# Reading the Groove Beside a Tryptophan: A Nanobody Against a UPF0102 Protein

One tryptophan, sitting on a strand, is the only aromatic residue in the patch of target described here. Around it lie a helix face of mixed character and loops that carry both acidic and greasy side chains. The target is the UPF0102 protein G01um101424_129, from Bacteria, and the binder is a nanobody.

Target sequence: MPKVFTSEKQKIGEIGENIAVKFLVKQGFSILDRNYTKKWGEIDIIAEKDNKLYFIEVKSVSRLNLDDVSQETLDQYNPEDNMHPWKLKRLSRTIQTYLLSRNVPEEKEWQFDLLIVFLSLKDKNAKIKVVKDIIL

Starting nanobody: QVQLQESGGGLVQSGGSLRLSCAASRNISSFYKMGWYRQAPGNQRELVASIQRYGVIVYVDSVKGRFTISRDIAENTVYLQMNSLNPEDTAVYYCKGKIKEGGEKYAYWGKGTQVTVSS

Folding the sequences together gives this model.
């Protein structure tokens, strides 16, 4: 079960991340990097829009179909239930590494966002919730 | 109004130590980021060390292993222990704190304290 389960989770995560990139590009973002990885953590997407950096975590949620995913369901989704403090600490550390290594000026604006991608492999559609500016 | 007050600066010989303190006028647990910055004459202000919301500590490479940032909630103070000082550490050191209130982010700076390291 672990091997088959891991492969399916990786597939869903990859599809969700690709959907997120497509969404961001459509919204006018420039993608600077994907899967920025250090020993202590990973950032799924690094993007820029209007001279501001966006560090983005993608969470994929697979559904048989999206008929039961209403706007009310999306609005009630609690990001704290999906972002444990240890994960946020690792993300914070990785973001600081990026800022220092690229000599990003202290005054440069940046934020961390969570994109939750609800996707149906059967229906080949998705719905996205953006949780903006989670303070790290 | 939030106020930050640095102390502990001064003149010290190369190889020596100093401990900087930054006292806050409000509970330091309300700051999601606190840090120390420095500015040498003719240079831009640069980060020295910071503590993030979830306890992530960042040091600039030039001070790593020599400087230690810490905070004491009970004393309402952030410290910078500076060891093995060299003349290149000479600068005005500033405390900075960031708060998010009412959906808005605010940054507060102290007035600065001079650190001078002689050869």
């Amino acid at each position: 079960m672990p091997k088959v389960f891991t492969s399916e989770k990786q597939k869903i995560g990859e599809i969700g991340e690709n959907i997120a990139v497509k969404f961001l590009v459509k919204q006018g973002f420039s993608i600077l990097d994907r899967n920025y990885t250090k020993k202590w953590g990973e950032i799924d997407i690094i993007a820029e829009k209007d001279n501001k950096l966006y560090f983005i975590e993608v969470k994929s949620v697979s559904r048989l179909n999206l008929d039961d995913v209403s706007q009310e369901t999306l609005d009630q989704y609690n990001p704290e239930d999906n972002m444990h403090p240890w994960k946020l600490k690792r993300l914070s550390r990785t973001i600081q590494t990026y800022l220092l290594s690229r000599n990003v000026p202290e005054e440069k604006e940046w934020q961390f966002d969570l994109l939750i991608v609800f996707l149906s492999l059967k229906d080949k559609n998705a719905k996205i919730k953006v949780v903006k500016d989670i303070i790290l | 109004q939030v106020q930050l007050q640095e102390s502990g600066g001064g003149l010290v010989q190369s190889g020596g130590s100093l401990r900087l303190s930054c006292a806050a006028s409000r509970n330091i647990s309300s700051f999601y980021k606190m840090g120390w910055y420095r500015q040498a004459p003719g240079n831009q202000r640069e980060l020295v060390a910071s503590i993030q919301r979830y306890g992530v500590i960042v040091y600039v490479d030039s001070v790593k292993g020599r400087f230690t940032i810490s905070r004491d909630i009970a004393e309402n103070t952030v410290y910078l222990q500076m060891n093995s000082l060299n003349p290149e550490d000479t600068a005005v050191y500033y405390c900075k704190g960031k708060i998010k209130e009412g959906g808005e982010k605010y940054a507060y700076w102290g007035k600065g304290t001079q650190v001078t390291v002689s050869s």

## The site and the starting design

The tryptophan is W110. The target's helices supply P85, L88, K89, S92, R93, Q96 and L100, and its loops supply E106, D133, I135 and L136. Binder residues are numbered sequentially along the chain, not by an antibody scheme.

In the starting design, CDR2 lay along the helices, with Y54 against P85, L88, K89 and L136, and V56 against K89, S92 and R93. Binder lysines faced the acids: K33 paired with E106, while K100 and K105 paired with D133.

The structures and outcomes below are computed, not measured; they are likely but unverified predictions from a structural model. Each candidate was compared with the current lead, the best design up to that point.

## The helix face and the loop acids

The first candidate combined V56D and K100D, and it was predicted to be strongly deleterious. V56 had packed on K89, S92 and R93, and K100 had formed a salt bridge with D133 while resting on I135. The model could not place the variant with confidence, so its new contacts are unknown. An aspartate at 100 would probably repel D133. The starting design stayed in the lead.

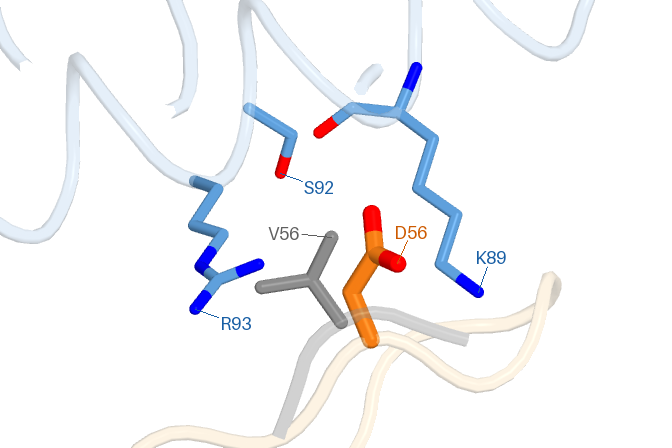
V56D, in orange over the old gray side chain, laid onto the earlier design's pose beside target residues K89, S92 and R93 in blue. Here and below, any dashes link polar atoms that lie close in one sampled model; the text counts only contacts that most of the models share.

The candidate Y32S + R53S was far inferior by the score. Both original side chains had packed on I135 of the target, one from CDR1 and one from CDR2. No trustworthy pose emerged, but serine is small and polar, so lost cover over I135 is a reasonable inference. The lead did not change.

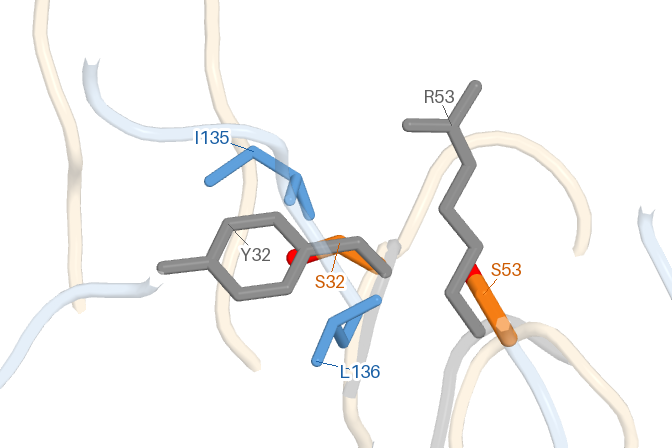
Y32S and R53S laid onto the earlier design's pose, with target residues I135 and L136.

Y54I was tried with Y59N, and the pair was predicted to destabilize the complex severely. Y54 had covered P85, L88, K89 and L136, while Y59 had only brushed L100. The variant's pose was too uncertain to read. Isoleucine lacks the broad aromatic face of tyrosine, which may have mattered at position 54. The starting design was kept.

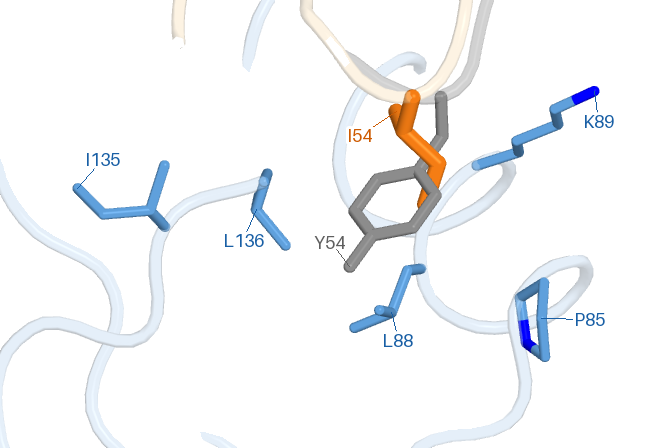
Y54I beside target residues P85, L88, K89, I135 and L136.

K33A + Q52E + K100R was also predicted to be highly deleterious. K33 had paired with E106, Q52 had packed on Q96, and K100 had held D133 and I135. Again the model gave no dependable placement. Since K100R keeps the positive charge, charge at that position does not explain the drop, and the three edits cannot be separated. The starting design remained the lead.

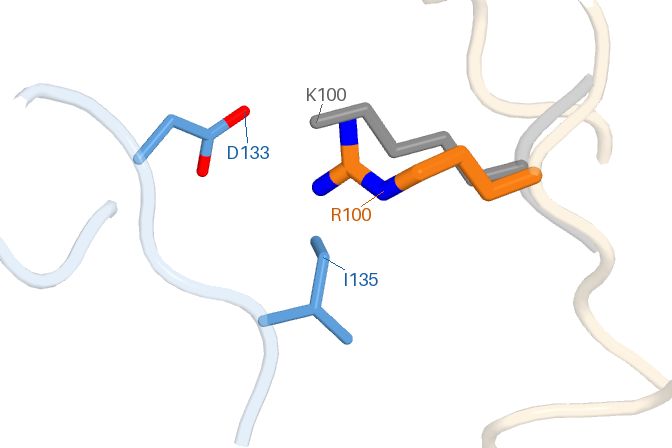
K100R laid onto the earlier design's pose, with target residues D133 and I135.

## Position 52, between helix and strand

The candidate K33Y + Q52R + V58T was predicted to be beneficial, and all three edits were carried forward in a new lead. R52 kept the packing on Q96, added W110 and L136, and used its side chain to hydrogen-bond to the backbone of L136. The other two positions lost contact: Y33 no longer had the salt bridge and only grazed E106, and T58 touched Q96 and L100 more lightly than valine had. The longer, charged arginine probably offset those losses, though the edits were not tested apart.

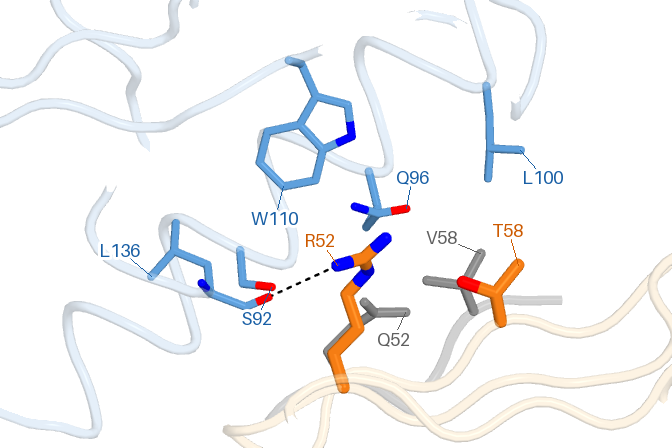
Q52R and V58T beside target residues S92, Q96, L100, W110 and L136.

Y33F + R53D + Y54F was inferior by the score. F33 had no steady contact with the target, and D53 kept a slight touch on I135 but lost the one on L136. F54 still packed on L88, K89 and L136, and added P85. Elsewhere, K100 lost its side-chain hydrogen bond to the backbone of D133. The shorter aspartate at 53 may have contributed, but the edits came together. None was kept.

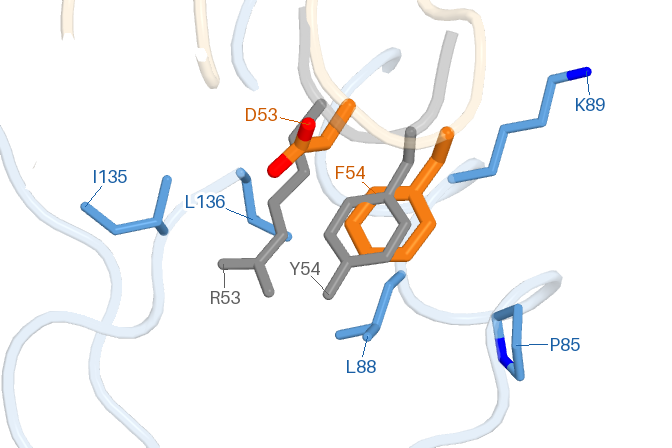
R53D and Y54F beside target residues P85, L88, K89, I135 and L136.

With Y32N + Y33D, the complex was predicted to be greatly destabilized. Y32 had packed on I135, and Y33 had lain lightly against E106. The new side chains could not be placed reliably. An aspartate near E106 would bring two negative charges together, a likely penalty. The lead was unchanged.

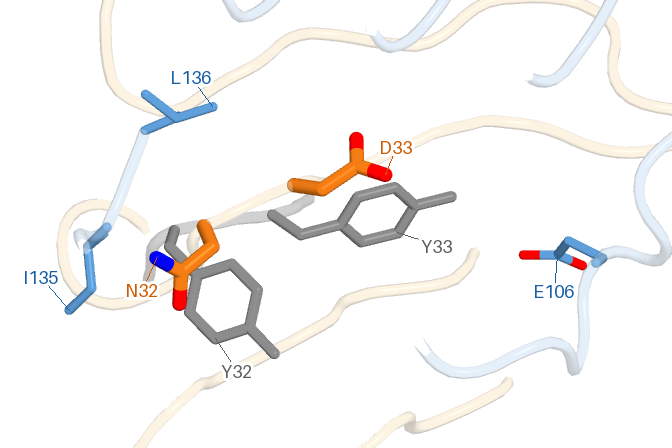
Y32N and Y33D near target residues E106, I135 and L136.

R52T + V56Q was predicted to be severely deleterious. The edits replaced an arginine that reached Q96, W110 and L136, and a valine that sat on K89, S92 and R93. No confident arrangement replaced them. Threonine is much shorter than arginine and probably could not span the same contacts. Both original residues stayed.

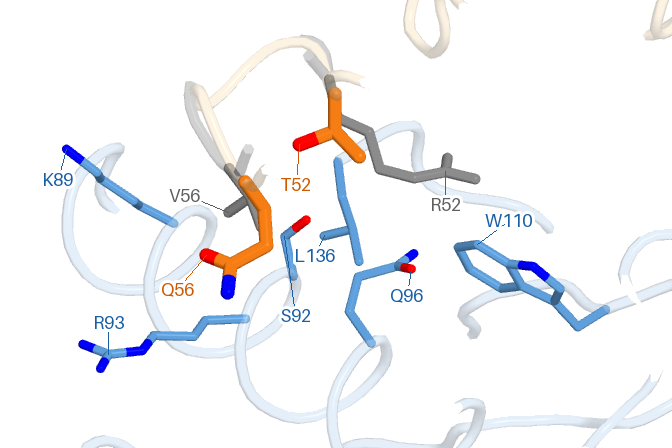
R52T and V56Q beside target residues K89, S92, R93, Q96, W110 and L136.

R52L came with K105R, and the candidate scored below the current lead. L52 still packed on Q96 but lost W110, L136 and the hydrogen bond to the L136 backbone. R105 kept the salt bridge with D133 that K105 had made. The nonpolar leucine cannot replace arginine's hydrogen bond, so R52L is the likelier source of the loss, though it was not isolated. The lead kept R52 and K105.

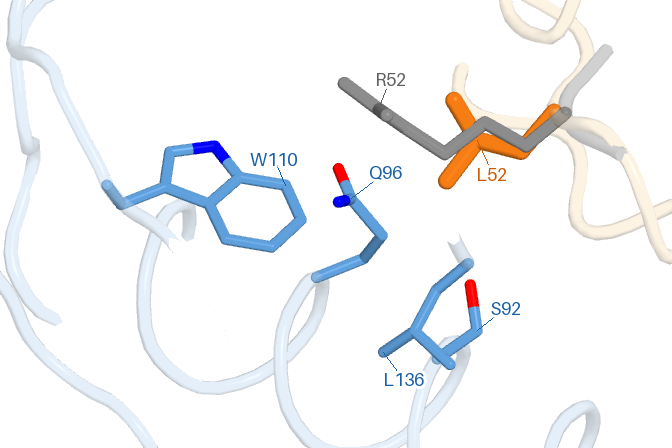
R52L beside target residues S92, Q96, W110 and L136.

## The tip of CDR2

G55Q + V56L was predicted to be deleterious. Q55 touched K89 as faintly as glycine had, while L56 held S92 and R93 but gave up K89. The neighbors shifted too: R53 gained a side-chain hydrogen bond to the backbone of I135 and packing on L136, whereas R52 lost its packing on W110 and L136, and Y54 lost L136. The bulkier leucine may have disturbed the loop, and the gains at R53 did not make up the difference. The lead stood.

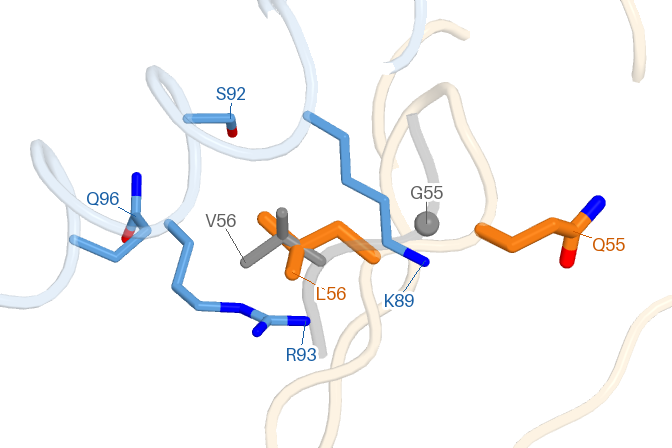
G55Q and V56L beside target residues K89, S92, R93 and Q96.

R53F + Y54F was inferior by the score. F53 kept the same light touch on I135 and L136, and F54 kept tyrosine's contacts while adding P85. These contacts do not explain the lower rank. Neither phenylalanine was adopted.

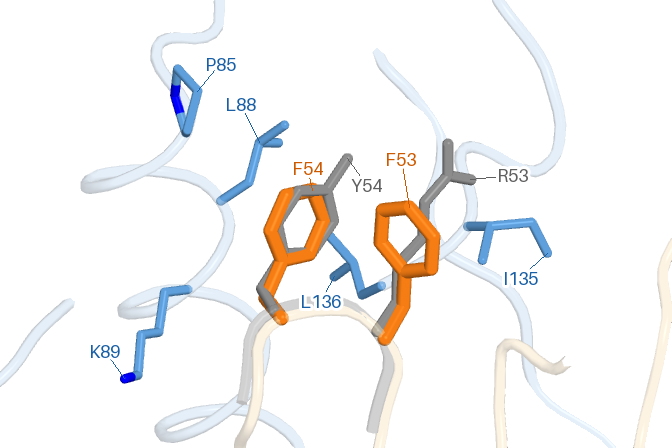
R53F and Y54F beside target residues P85, L88, K89, I135 and L136.

## Arginine 52 and its neighbors

R52F + K100Y was predicted to be strongly destabilizing. R52 had bridged Q96, W110 and L136, while K100 had paired with D133, hydrogen-bonded to its backbone and packed on I135. The variant had no reliable pose. Phenylalanine has neither the charge nor the hydrogen-bonding ability of arginine, a plausible cost at 52, but the effect of K100Y could not be separated. The lead kept both original residues.

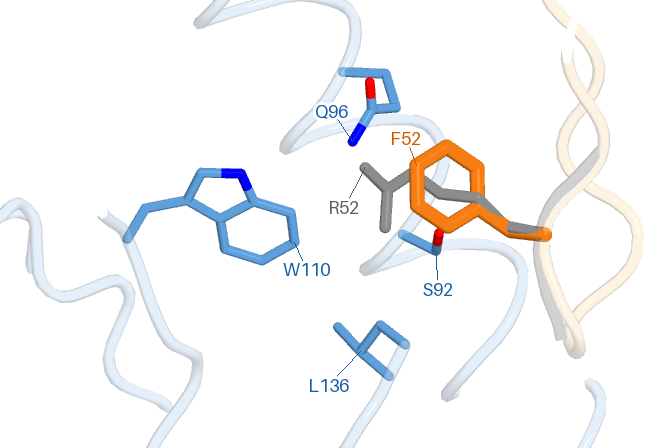
R52F laid onto the earlier design's pose, with target residues S92, Q96, W110 and L136.

Y33L + R52H + T58D was far inferior by the score. L33 had no steady target contact, H52 only skimmed Q96 and L136, and D58 kept a slight touch on Q96 but lost L100. Histidine is shorter than arginine, which probably explains part of the thinner contact at 52. All three edits were dropped.

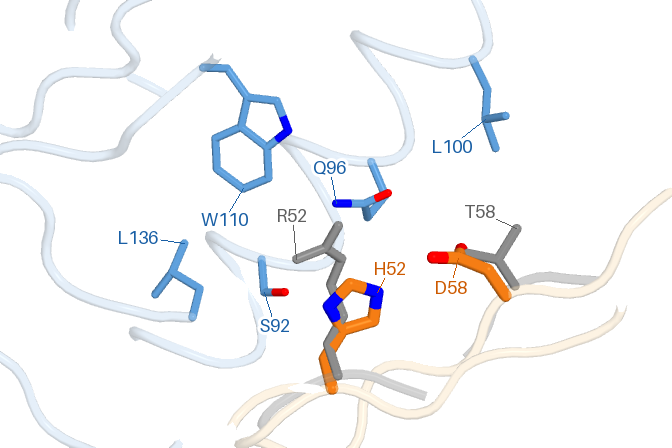
R52H and T58D beside target residues S92, Q96, L100, W110 and L136.

## CDR3 against D133 and I135

G55D + K100Y was predicted to be beneficial, and both edits entered the lead. Y100 gave up the salt bridge and hydrogen bond to D133 but still packed on I135. D55 touched K89 only lightly, as glycine had. Meanwhile, R53 gained a side-chain hydrogen bond to the backbone of I135 and firmer packing on I135 and L136, while Y54 lost L136. The stronger hold of R53 may have repaid the lost charge pair, but which edit brought it about is unknown.

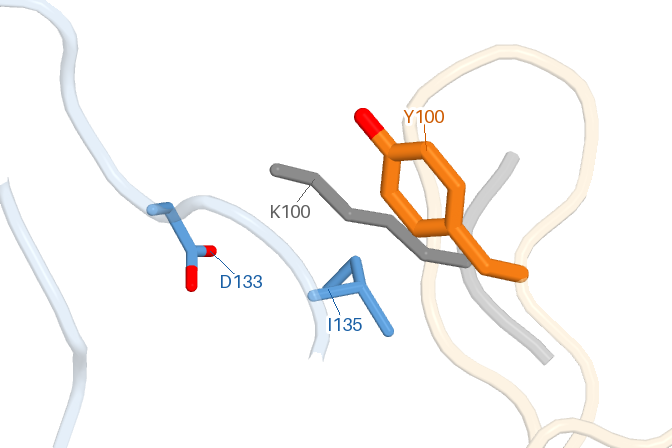
K100Y beside target residues D133 and I135.

R53Y + D55Y + K96I was predicted to be severely deleterious. In the lead, R53 held I135 and L136, D55 lay close to K89, and K96 formed a salt bridge with E106. The model could not settle the variant's pose. Isoleucine carries no charge and cannot pair with E106, one likely cost among three untested separately. The lead kept all three residues.

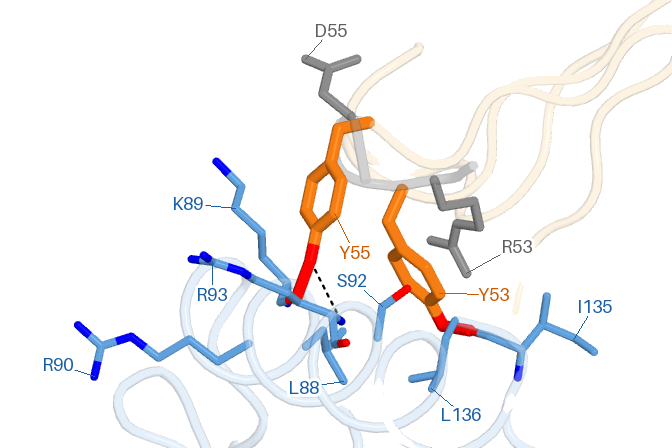
R53Y and D55Y beside target residues L88, K89, R90, S92, R93, I135 and L136.

## The edge near L100

Y33F + T58D + Y59M was predicted to destabilize the complex. F33 lost its light contact with E106, and M59 lost a similar one with L100. D58 packed on Q96 instead of L100, where T58 had packed. A charged aspartate is poorly matched to nonpolar L100, which may be part of the reason. The lead held.

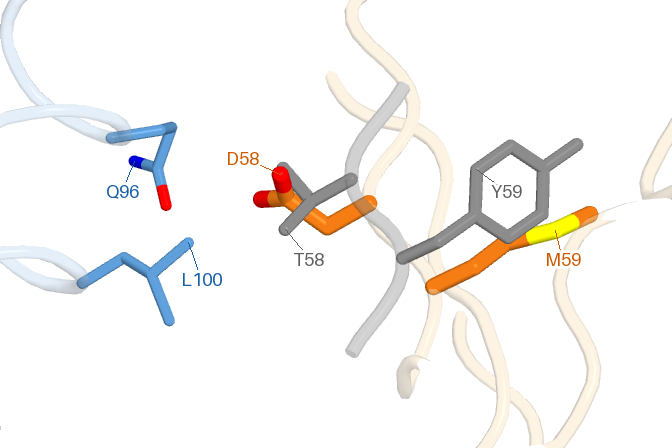
T58D and Y59M beside target residues Q96 and L100.

The overall best design was therefore the one carrying K33Y, Q52R, G55D, V58T and K100Y, and it was predicted to be far superior to the starting design.

Final nanobody: QVQLQESGGGLVQSGGSLRLSCAASRNISSFYYMGWYRQAPGNQRELVASIRRYDVITYVDSVKGRFTISRDIAENTVYLQMNSLNPEDTAVYYCKGKIYEGGEKYAYWGKGTQVTVSS

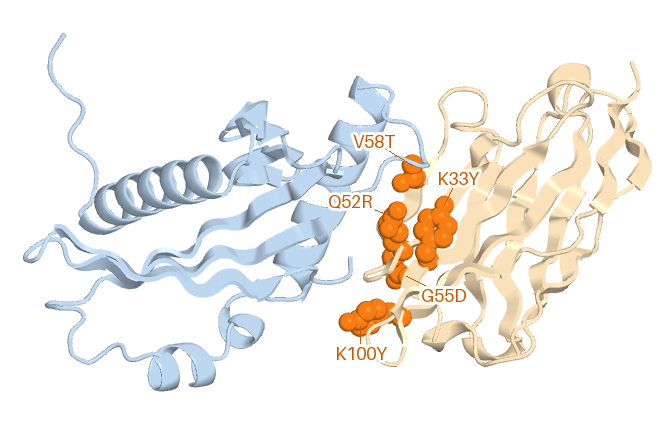
The whole final complex, with the target in pale blue, the binder in pale orange and the side chains that differ from the start as orange spheres.

## What this target wants from a binder

The predictions favor a CDR2 with two arginines at its center. R52 packs on Q96 and hydrogen-bonds to the backbone of L136; in the final design it no longer packs on W110, so that contact seems helpful at most. Threonine, leucine, phenylalanine and histidine all ranked lower there, always with companion edits. R53 should stay long and able to hydrogen-bond near I135 and L136.

Tyrosine is favored at 54, over P85, L88 and K89. Phenylalanine kept those contacts yet ranked lower in both combinations. At 56, compact, nonpolar valine suits K89, S92 and R93 better than the aspartate, glutamine or leucine candidates did. Threonine is preferred to aspartate at 58, near L100, and aspartate at 55 is a tentative choice beside K89.

In CDR1, Y32 covers I135, and tyrosine at 33 is preferred although its contact is slight. In CDR3, K96 answers E106 and K105 answers D133, while Y100 packs on I135. Tyrosine at 100 succeeded only alongside R52 and G55D, so its own share is uncertain.

The main things to avoid are acids at 33 and 100, close to E106 and D133, and short or nonpolar replacements for R52. Because every candidate combined edits, these remain predicted preferences, best tested one position at a time.